Substitutions in an antibody Fv designed against an Actinomycetota primosomal protein

The starting design was an antibody Fv modelled against a primosomal protein from Actinomycetota, with CDR-H2, CDR-H3, CDR-L1 and CDR-L3 resting on a largely helical surface. All structures and outcomes described here came from computational prediction, not measurement, and real binding may differ.

Target sequence: MAQDPRNALSQLMAALERHLEAVSSKRNDDDATVEQAYYQLEDAFLNYEEALGEKYGEYLPIALAEDEE

Starting design: VH: EVQLVQSGAEVKKPGSSVKVSCKASGYNINDYGTNWVRQAPGQGLEWMGEINFYYGSLFYAQKFQGRVTITADKSTSTAYMELSSLRSEDTAVYYCARDGGSYPPSKYMAYWGQGTTVTVSS VL: DIQMTQSPSSLSASVGDRVTITCRISENAHRRVAWYQQKPGKAPKLLIYAASNLADGVPSRFSGSGSGTDFTLTISSLQPEDFATYYCQHYYFDSTTFGQGTKLEIK

Co-folded model of the target and the binder:
């Protein structure tokens, strides 16, 4: 069962903030934080979309980029 | 073309160490992660760890933490995996593999080396 | 610890059959699942990534589906060269887990 959409939204907002912080704080050759933040942002985005779909039947106008090699 | 060419087969005694090399060509090793995976005779695939120069990251599977060391030499485009304190159950084929890319992160294993057989026997 | 379980562990099928192999993971993998084919004496070969994307050079009779915890690899019309062992993989930023493998034998 998907999360409550409000909770999933809060988690997505936090993941966006962490990703931006990781990217803006990046140092050459030692910032694995961006990779982790990317995956955690992807998780939070998908969880929010699932929650919207399950509770409200709503679809976001955004597609993931992961399908490219 | 992308190629990963590994060092030759090794026969080792228990308690010793082995270091397997993996020379990459056809791509910039700085743009991809390099994984190490082993396969004991008749068994499945077992991930050992990954080094990624784009992110400066190094991860080990918990089972191998403390015995495995993964390194690389950017100037020769060669990755290395060293396994210490060898036991007979470390007899396996050891593979290196390149992932799908570092941006965006794509941790599936797109290209594989030919494998290096390591036999541990008294 | 993430657990991946493939079903079946082995199967036999005839040329032309439709074959389905499943992989179940203990956590939500979203779409971060890949499938590999391994023939005896050879390195694994990537078939499918991101649950459903066909890797370059892989015949279109191979397909992947699923999301979340349940994933399938389907061969729509089995060919003699498809005799192999198949592995699923879940991947994350700091770890990878393989299923135990499914050995496919041609009758």
């Amino acid at each position: 069962m998907a999360q409550d959409p409000r909770n999933a939204l809060s988690q997505l907002m936090a993941a966006l903030e962490r990703h931006l912080e990781a990217v803006s704080s990046k140092r050459n050759d030692d910032d694995a934080t961006v990779e982790q933040a990317y995956y955690q942002l992807e998780d939070a985005f998908l969880n929010y979309e699932e929650a919207l779909g399950e509770k409200y039947g709503e679809y976001l106008p955004i597609a993931l980029a992961e399908d490219e090699e | 073309e992308v190629q990963l060419v590994q060092s030759g087969a090794e026969v080792k005694k228990p308690g010793s160490s082995v270091k397997v090399s993996c020379k990459a060509s056809g791509y910039n090793i700085n743009d991809y992660g390099t994984n190490w995976v082993r396969q004991a005779p008749g068994q499945g695939l077992e991930w050992m760890g990954e080094i990624n120069f784009y992110y400066g990251s190094l991860f080990y599977a918990q089972k191998f933490q403390g015995r495995v060391t993964i390194t690389a030499d950017k100037s020769t485009s060669t990755a290395y995996m060293e396994l210490s304190s060898l036991r007979s159950e470390d007899t396996a084929v050891y593979y290196c593999a390149r992932d799908g890319g570092s941006y965006p992160p794509s941790k599936y294993m797109a290209y594989w080396g030919q494998g290096t057989t390591v036999t541990v026997s008294s | 610890d993430i657990q991946m379980t493939q079903s079946p562990s082995s199967l036999s099928a005839s040329v032309g059959d439709r074959v389905t192999i499943t992989c179940r993971i203990s956590e939500n993998a979203h779409r971060r699942v890949a499938w590999y084919q391994q023939k005896p004496g050879k390195a694994p070969k990537l078939l499918i990534y991101a649950a459903s994307n066909l890797a370059d050079g892989v015949p279109s009779r191979f397909s992947g589906s699923g999301s979340g915890t349940d994933f399938t690899l389907t061969i729509s019309s089995l060919q003699p060269e498809d005799f192999a062992t198949y592995y699923c993989q879940h991947y994350y930023f700091d770890s990878t887990t393989f299923g135990q493998g499914t050995k496919l034998e041609i009758k």

Residues are numbered sequentially along each chain, not by an antibody scheme. Binder residues are marked heavy or light, and all others belong to the target. Heavy P105 and light R32, Y92 and F93 clustered around target Y39, while heavy P104 lay against target Y38. Heavy K107 formed a salt bridge with target E35, as did light R32 with target E42 and D43. Heavy Y55 and S57 met the target loop at A32. Each candidate was made from, and compared with, the best design so far, called the template.

The first candidate combined heavy P104F, P105F and K107R. Both prolines had touched target Y38, heavy P105 also met target E35 and Y39, and the lysine paired with E35. The predicted effect was unfavorable for binding. The complex could not be placed reliably, so contacts offered no explanation.

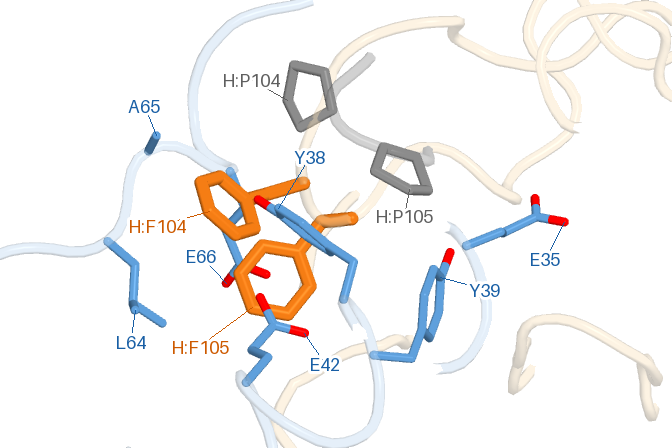
Heavy P104F and P105F overlaid on the template's pose near target E35, Y38 and Y39, with old side chains gray, new ones orange and target residues blue. Each close-up shows one of several predicted models, with close polar atoms joined by dashes; the text follows the consensus of the predictions, so the two can differ.

Heavy P105S came next, with light N28T and Y92H. The proline had packed against target E35, Y38 and Y39, the asparagine grazed N47 and E50, and the tyrosine touched Y39 and hydrogen-bonded to D43. The variant was modelled as a compromised binder. Its pose was uncertain, and no single substitution could be blamed.

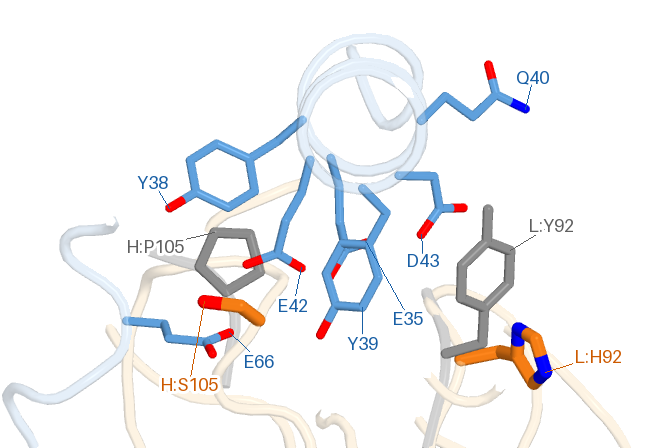
Heavy P105S and light Y92H overlaid on the template's pose near target Y38, Y39 and D43.

Heavy P104R and light R31L replaced the proline on target Y38 and an arginine that brushed target L46 and L64. Predicted binding strength shrank. No dependable pose emerged to show why.

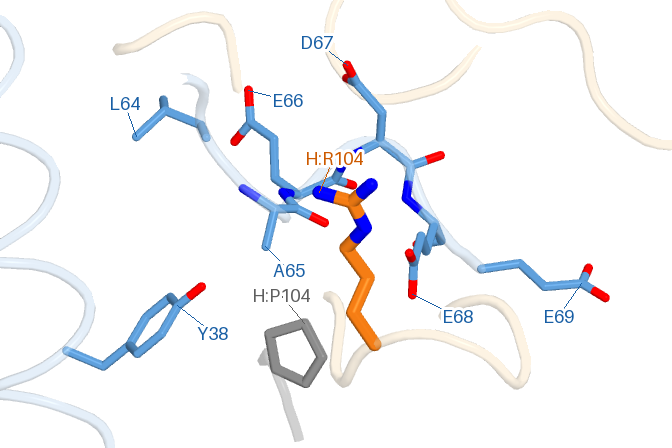
Heavy P104R overlaid on the template's pose near target Y38 and E66.

Heavy P105M and light N28Q altered the proline against target E35, Y38 and Y39 and the asparagine near N47 and E50. The computed effect on binding was unfavorable. The new contacts were unresolved, and the starting design remained the template.

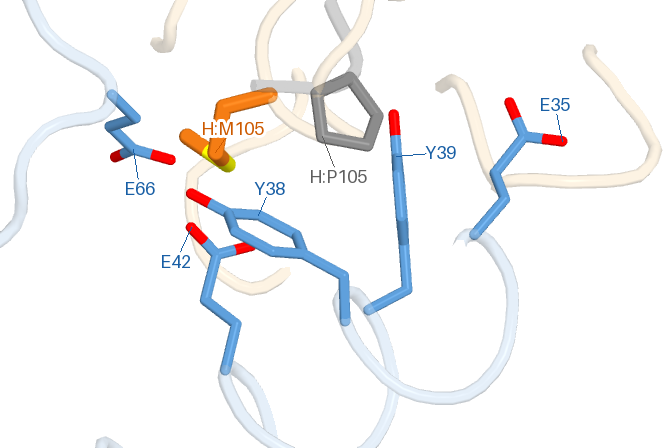
Heavy P105M overlaid on the template's pose near target E35, Y38 and Y39.

Light H30R and A50R replaced a histidine lying on target D43 and L46 and an alanine that scarcely reached E66. This variant was predicted to be a greatly improved binder and became the template. Light R30 kept the histidine's packing and added a salt bridge to target D43 and a hydrogen bond to N47. Light R50 formed salt bridges with target E42, E66 and D67. Elsewhere, heavy P104 gained contact with target E66, and light Y91 with target Y39. Long, positive side chains probably suited this acidic surface, although their separate contributions were not resolved here.

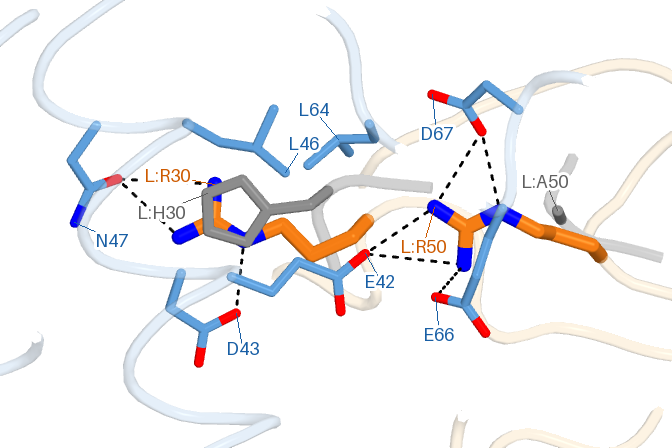
Light H30R and A50R with target E42, D43, N47, E66 and D67.

Heavy P105R was paired with light R30N. The proline now touched target Y38 and Y39, with a backbone hydrogen bond to the latter, while the arginine engaged D43, L46 and N47. Expected binding strength fell sharply. Without a trustworthy pose, loss of the D43 salt bridge was only a possible cause.

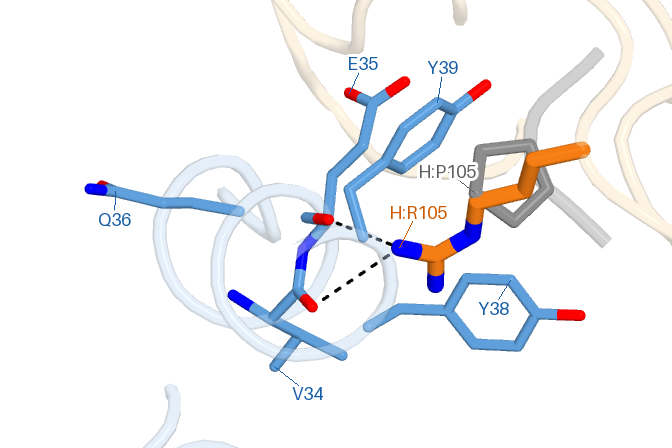
Heavy P105R with target E35, Y38 and Y39.

Heavy S106R replaced a CDR-H3 serine in marginal contact with target Y39 and E66. The predicted effect was favorable for binding, and the substitution was carried forward. The arginine formed salt bridges with target E66 and E69, apparently reaching carboxylates that the short, neutral serine could not engage.

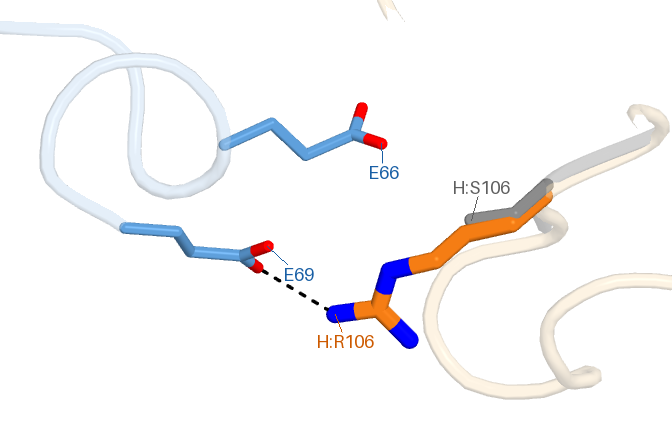
Heavy S106R with target E66 and E69.

Light R30N was then tried alone, replacing the CDR-L1 arginine on target D43, L46 and N47. The variant behaved as a poorer binder in the prediction. Asparagine still touched L46 and hydrogen-bonded to D43, but the salt bridge and the N47 bond disappeared, as did packing of heavy F59 on target A32 and light Y91 on target Y39. A neutral hydrogen bond seemed insufficient to replace arginine's charge and reach.

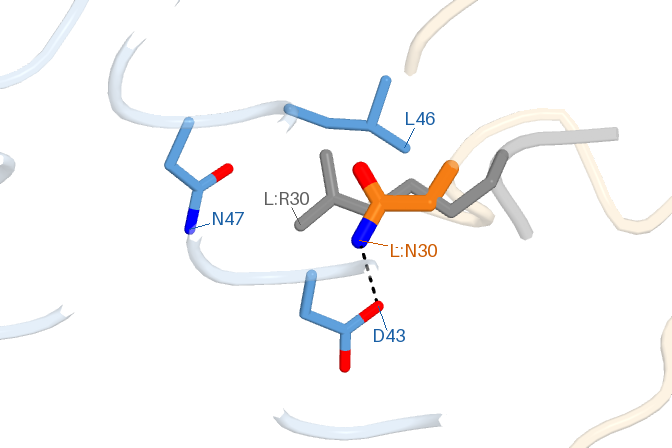
Light R30N with target D43, L46 and N47.

Another candidate joined light R30N to light R32S and heavy N52Y. Both arginines had paired with target D43, light R32 also engaged target Y39 and E42, and heavy N52 grazed target E35. Modelled binding strength dropped steeply. The pose was undetermined, though removing positive charge beside these acids plausibly contributed.

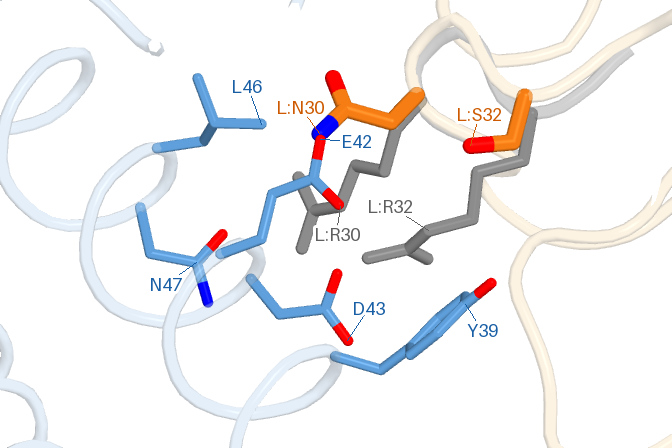
Light R30N and R32S overlaid on the template's pose near target Y39, E42 and D43.

Heavy G56H and K107R were combined with light R50L. The glycine had skirted target D30 and D31, the lysine paired with E35, and the arginine with E42, E66 and D67. The computed effect was strongly unfavorable for binding. The histidine rested on target D29, but heavy R107 hardly reached target E35, and the leucine kept only packing against E66. Hydrogen bonds from heavy S57 and P105 also vanished. The lost salt bridges were the likeliest explanation.

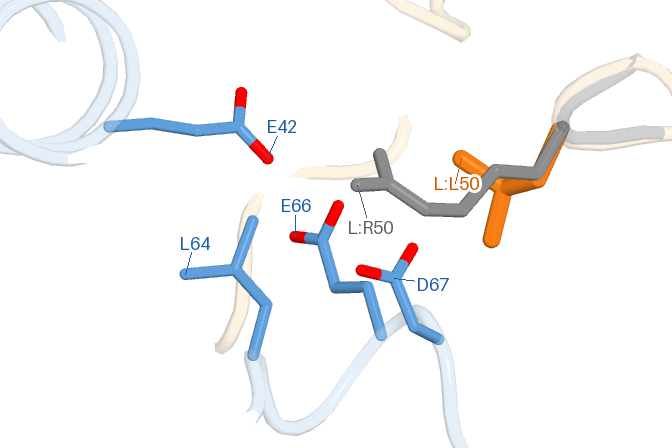
Light R50L with target E42, E66 and D67.

Heavy F53P, Y54E and G56H all fell in CDR-H2. The phenylalanine had made no persistent contact, the tyrosine brushed target K26, and the glycine lay near D30 and D31. The variant was modelled as an improved binder and became the template. The glutamate formed a salt bridge with K26 and the histidine packed against D29, while the proline made no lasting contact. Charge pairing may have helped, but no substitution was isolated.

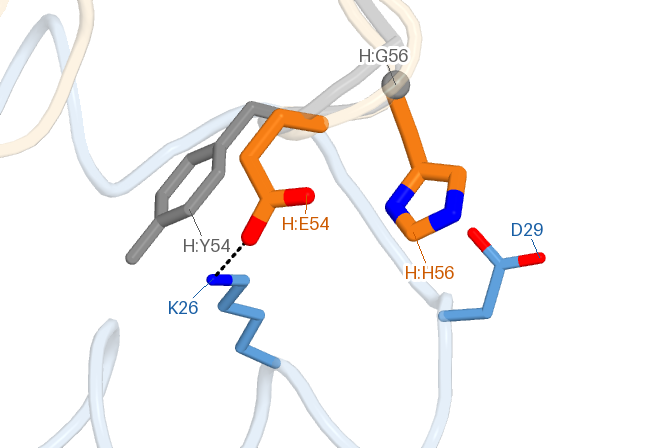
Heavy Y54E and G56H with target K26 and D29.

Heavy E54V and P104D replaced the partner of target K26 and the proline against target Y38 and E66. Predicted binding strength shrank markedly. Neither new residue held a contact, and light R31 lost a salt bridge to target D67. Beyond these losses, the aspartate may have been repelled by nearby target acids.

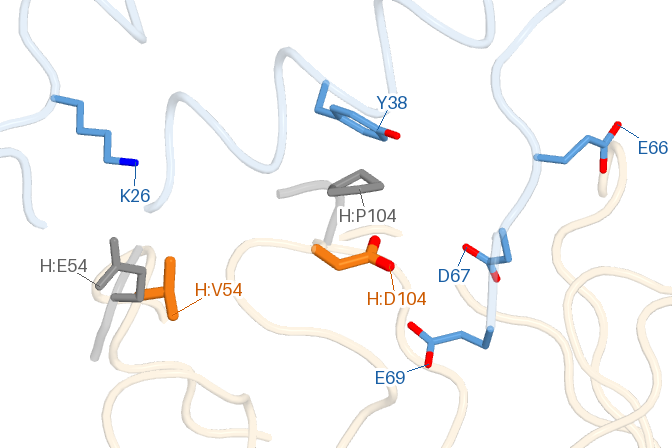
Heavy E54V and P104D with target K26, Y38 and E66.

Light R50Q changed only the CDR-L2 arginine that bridged target E42, E66 and D67. The expected effect was unfavorable for binding. Glutamine lay against E66 without salt bridges, and light Y91 lost its packing on target Y39. This suggested that the site needed charge as well as polarity.

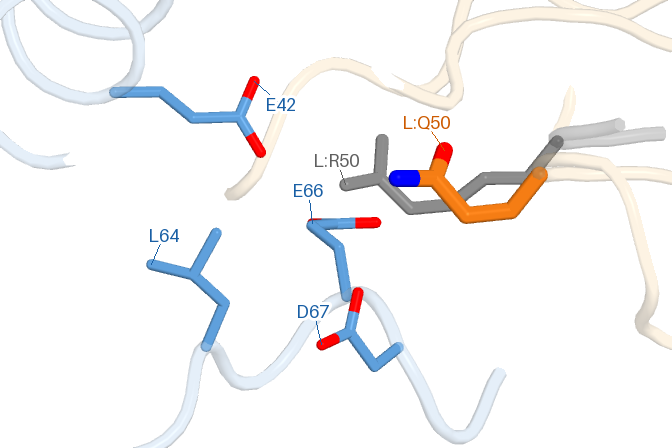
Light R50Q with target E42, E66 and D67.

Heavy H56N and light R50T replaced the histidine on target D29 and the same bridging arginine. The variant was predicted to be a weaker binder. Asparagine merely skimmed the target loop around D29, and threonine scarcely reached E66, consistent with a need for length and charge at light position 50.

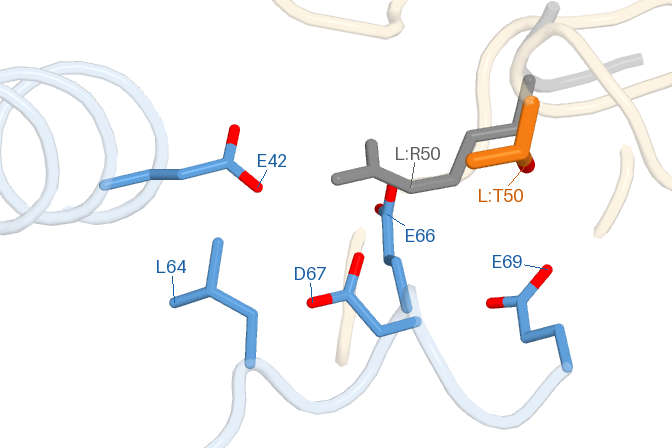
Light R50T with target E42, E66 and D67.

Heavy H56Y and P105Q changed the histidine on target D29 and the proline against E35, Y38 and Y39. Computed binding strength fell substantially. The tyrosine touched target N28 instead, and the glutamine retained only packing on Y39, without the backbone hydrogen bond. Although heavy K107 gained contact with target Y39, proline's compact, rigid ring probably fitted this helix better.

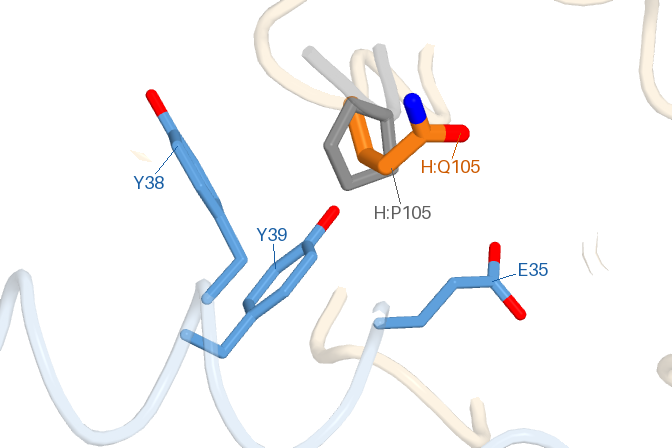
Heavy P105Q with target E35, Y38 and Y39.

Light Y91P replaced a CDR-L3 tyrosine packed against target Y39. The predicted effect was highly unfavorable for binding. Proline made only glancing contact with Y39, and new packing there by heavy K107 did not compensate. Loss of the aromatic ring, backbone strain or both may have been responsible.

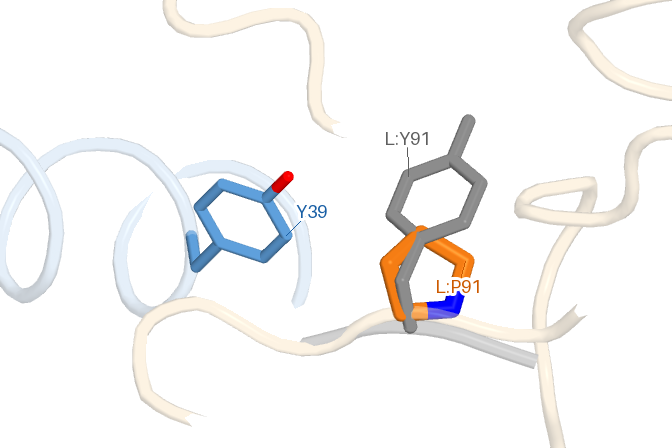
Light Y91P with target Y39.

Heavy E54D accompanied light R30Q and R32K. The glutamate had paired with target K26, and the arginines together covered Y39, E42, D43, L46 and N47. The variant was modelled as a severely compromised binder. Two substitutions conserved charge, but the pose was too uncertain to separate altered reach from the charge lost at light position 30.

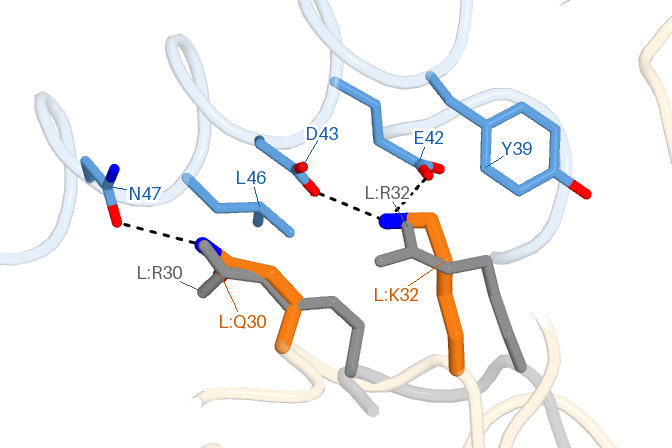
Light R30Q and R32K overlaid on the template's pose near target Y39, E42, D43 and N47.

The best design overall carried heavy F53P, Y54E, G56H and S106R with light H30R and A50R. It had a confidently modelled interface and was predicted to bind far better than the starting design.

Final design: VH: EVQLVQSGAEVKKPGSSVKVSCKASGYNINDYGTNWVRQAPGQGLEWMGEINPEYHSLFYAQKFQGRVTITADKSTSTAYMELSSLRSEDTAVYYCARDGGSYPPRKYMAYWGQGTTVTVSS VL: DIQMTQSPSSLSASVGDRVTITCRISENARRRVAWYQQKPGKAPKLLIYRASNLADGVPSRFSGSGSGTDFTLTISSLQPEDFATYYCQHYYFDSTTFGQGTKLEIK

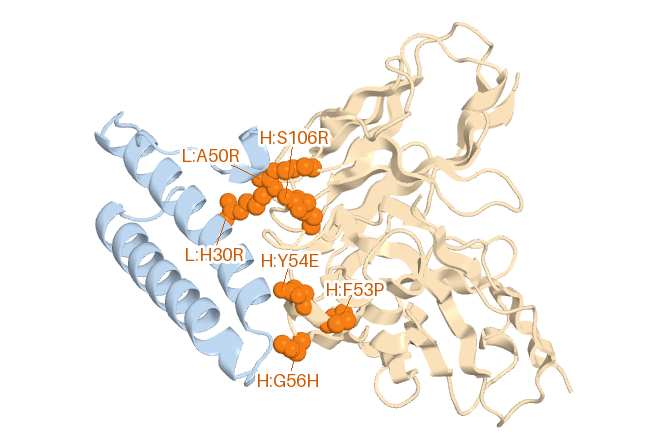
The final complex, with the target pale blue, the binder pale orange and side chains that differ from the start as orange spheres.

The predictions favored long, positive side chains facing the target's acids. The best support was for arginine at light 30 (target D43), light 50 (target E42, E66 and D67) and heavy 106 (target E69), each tested by a single substitution. Light R31, light R32 and heavy K107 supplied further salt bridges. At target K26 the favored design reversed the pairing with heavy E54, while heavy H56 lay on target D29, although these were tested only in combinations.

The predictions also favored preserving the packing around target Y38 and Y39, provided by heavy P104 and P105 and the aromatic light Y91, Y92 and F93. The changes to avoid were neutral residues at light 30 or 50, proline at light 91, and probably any replacement of heavy P104 or P105, since every such candidate fared worse, though each also carried other substitutions.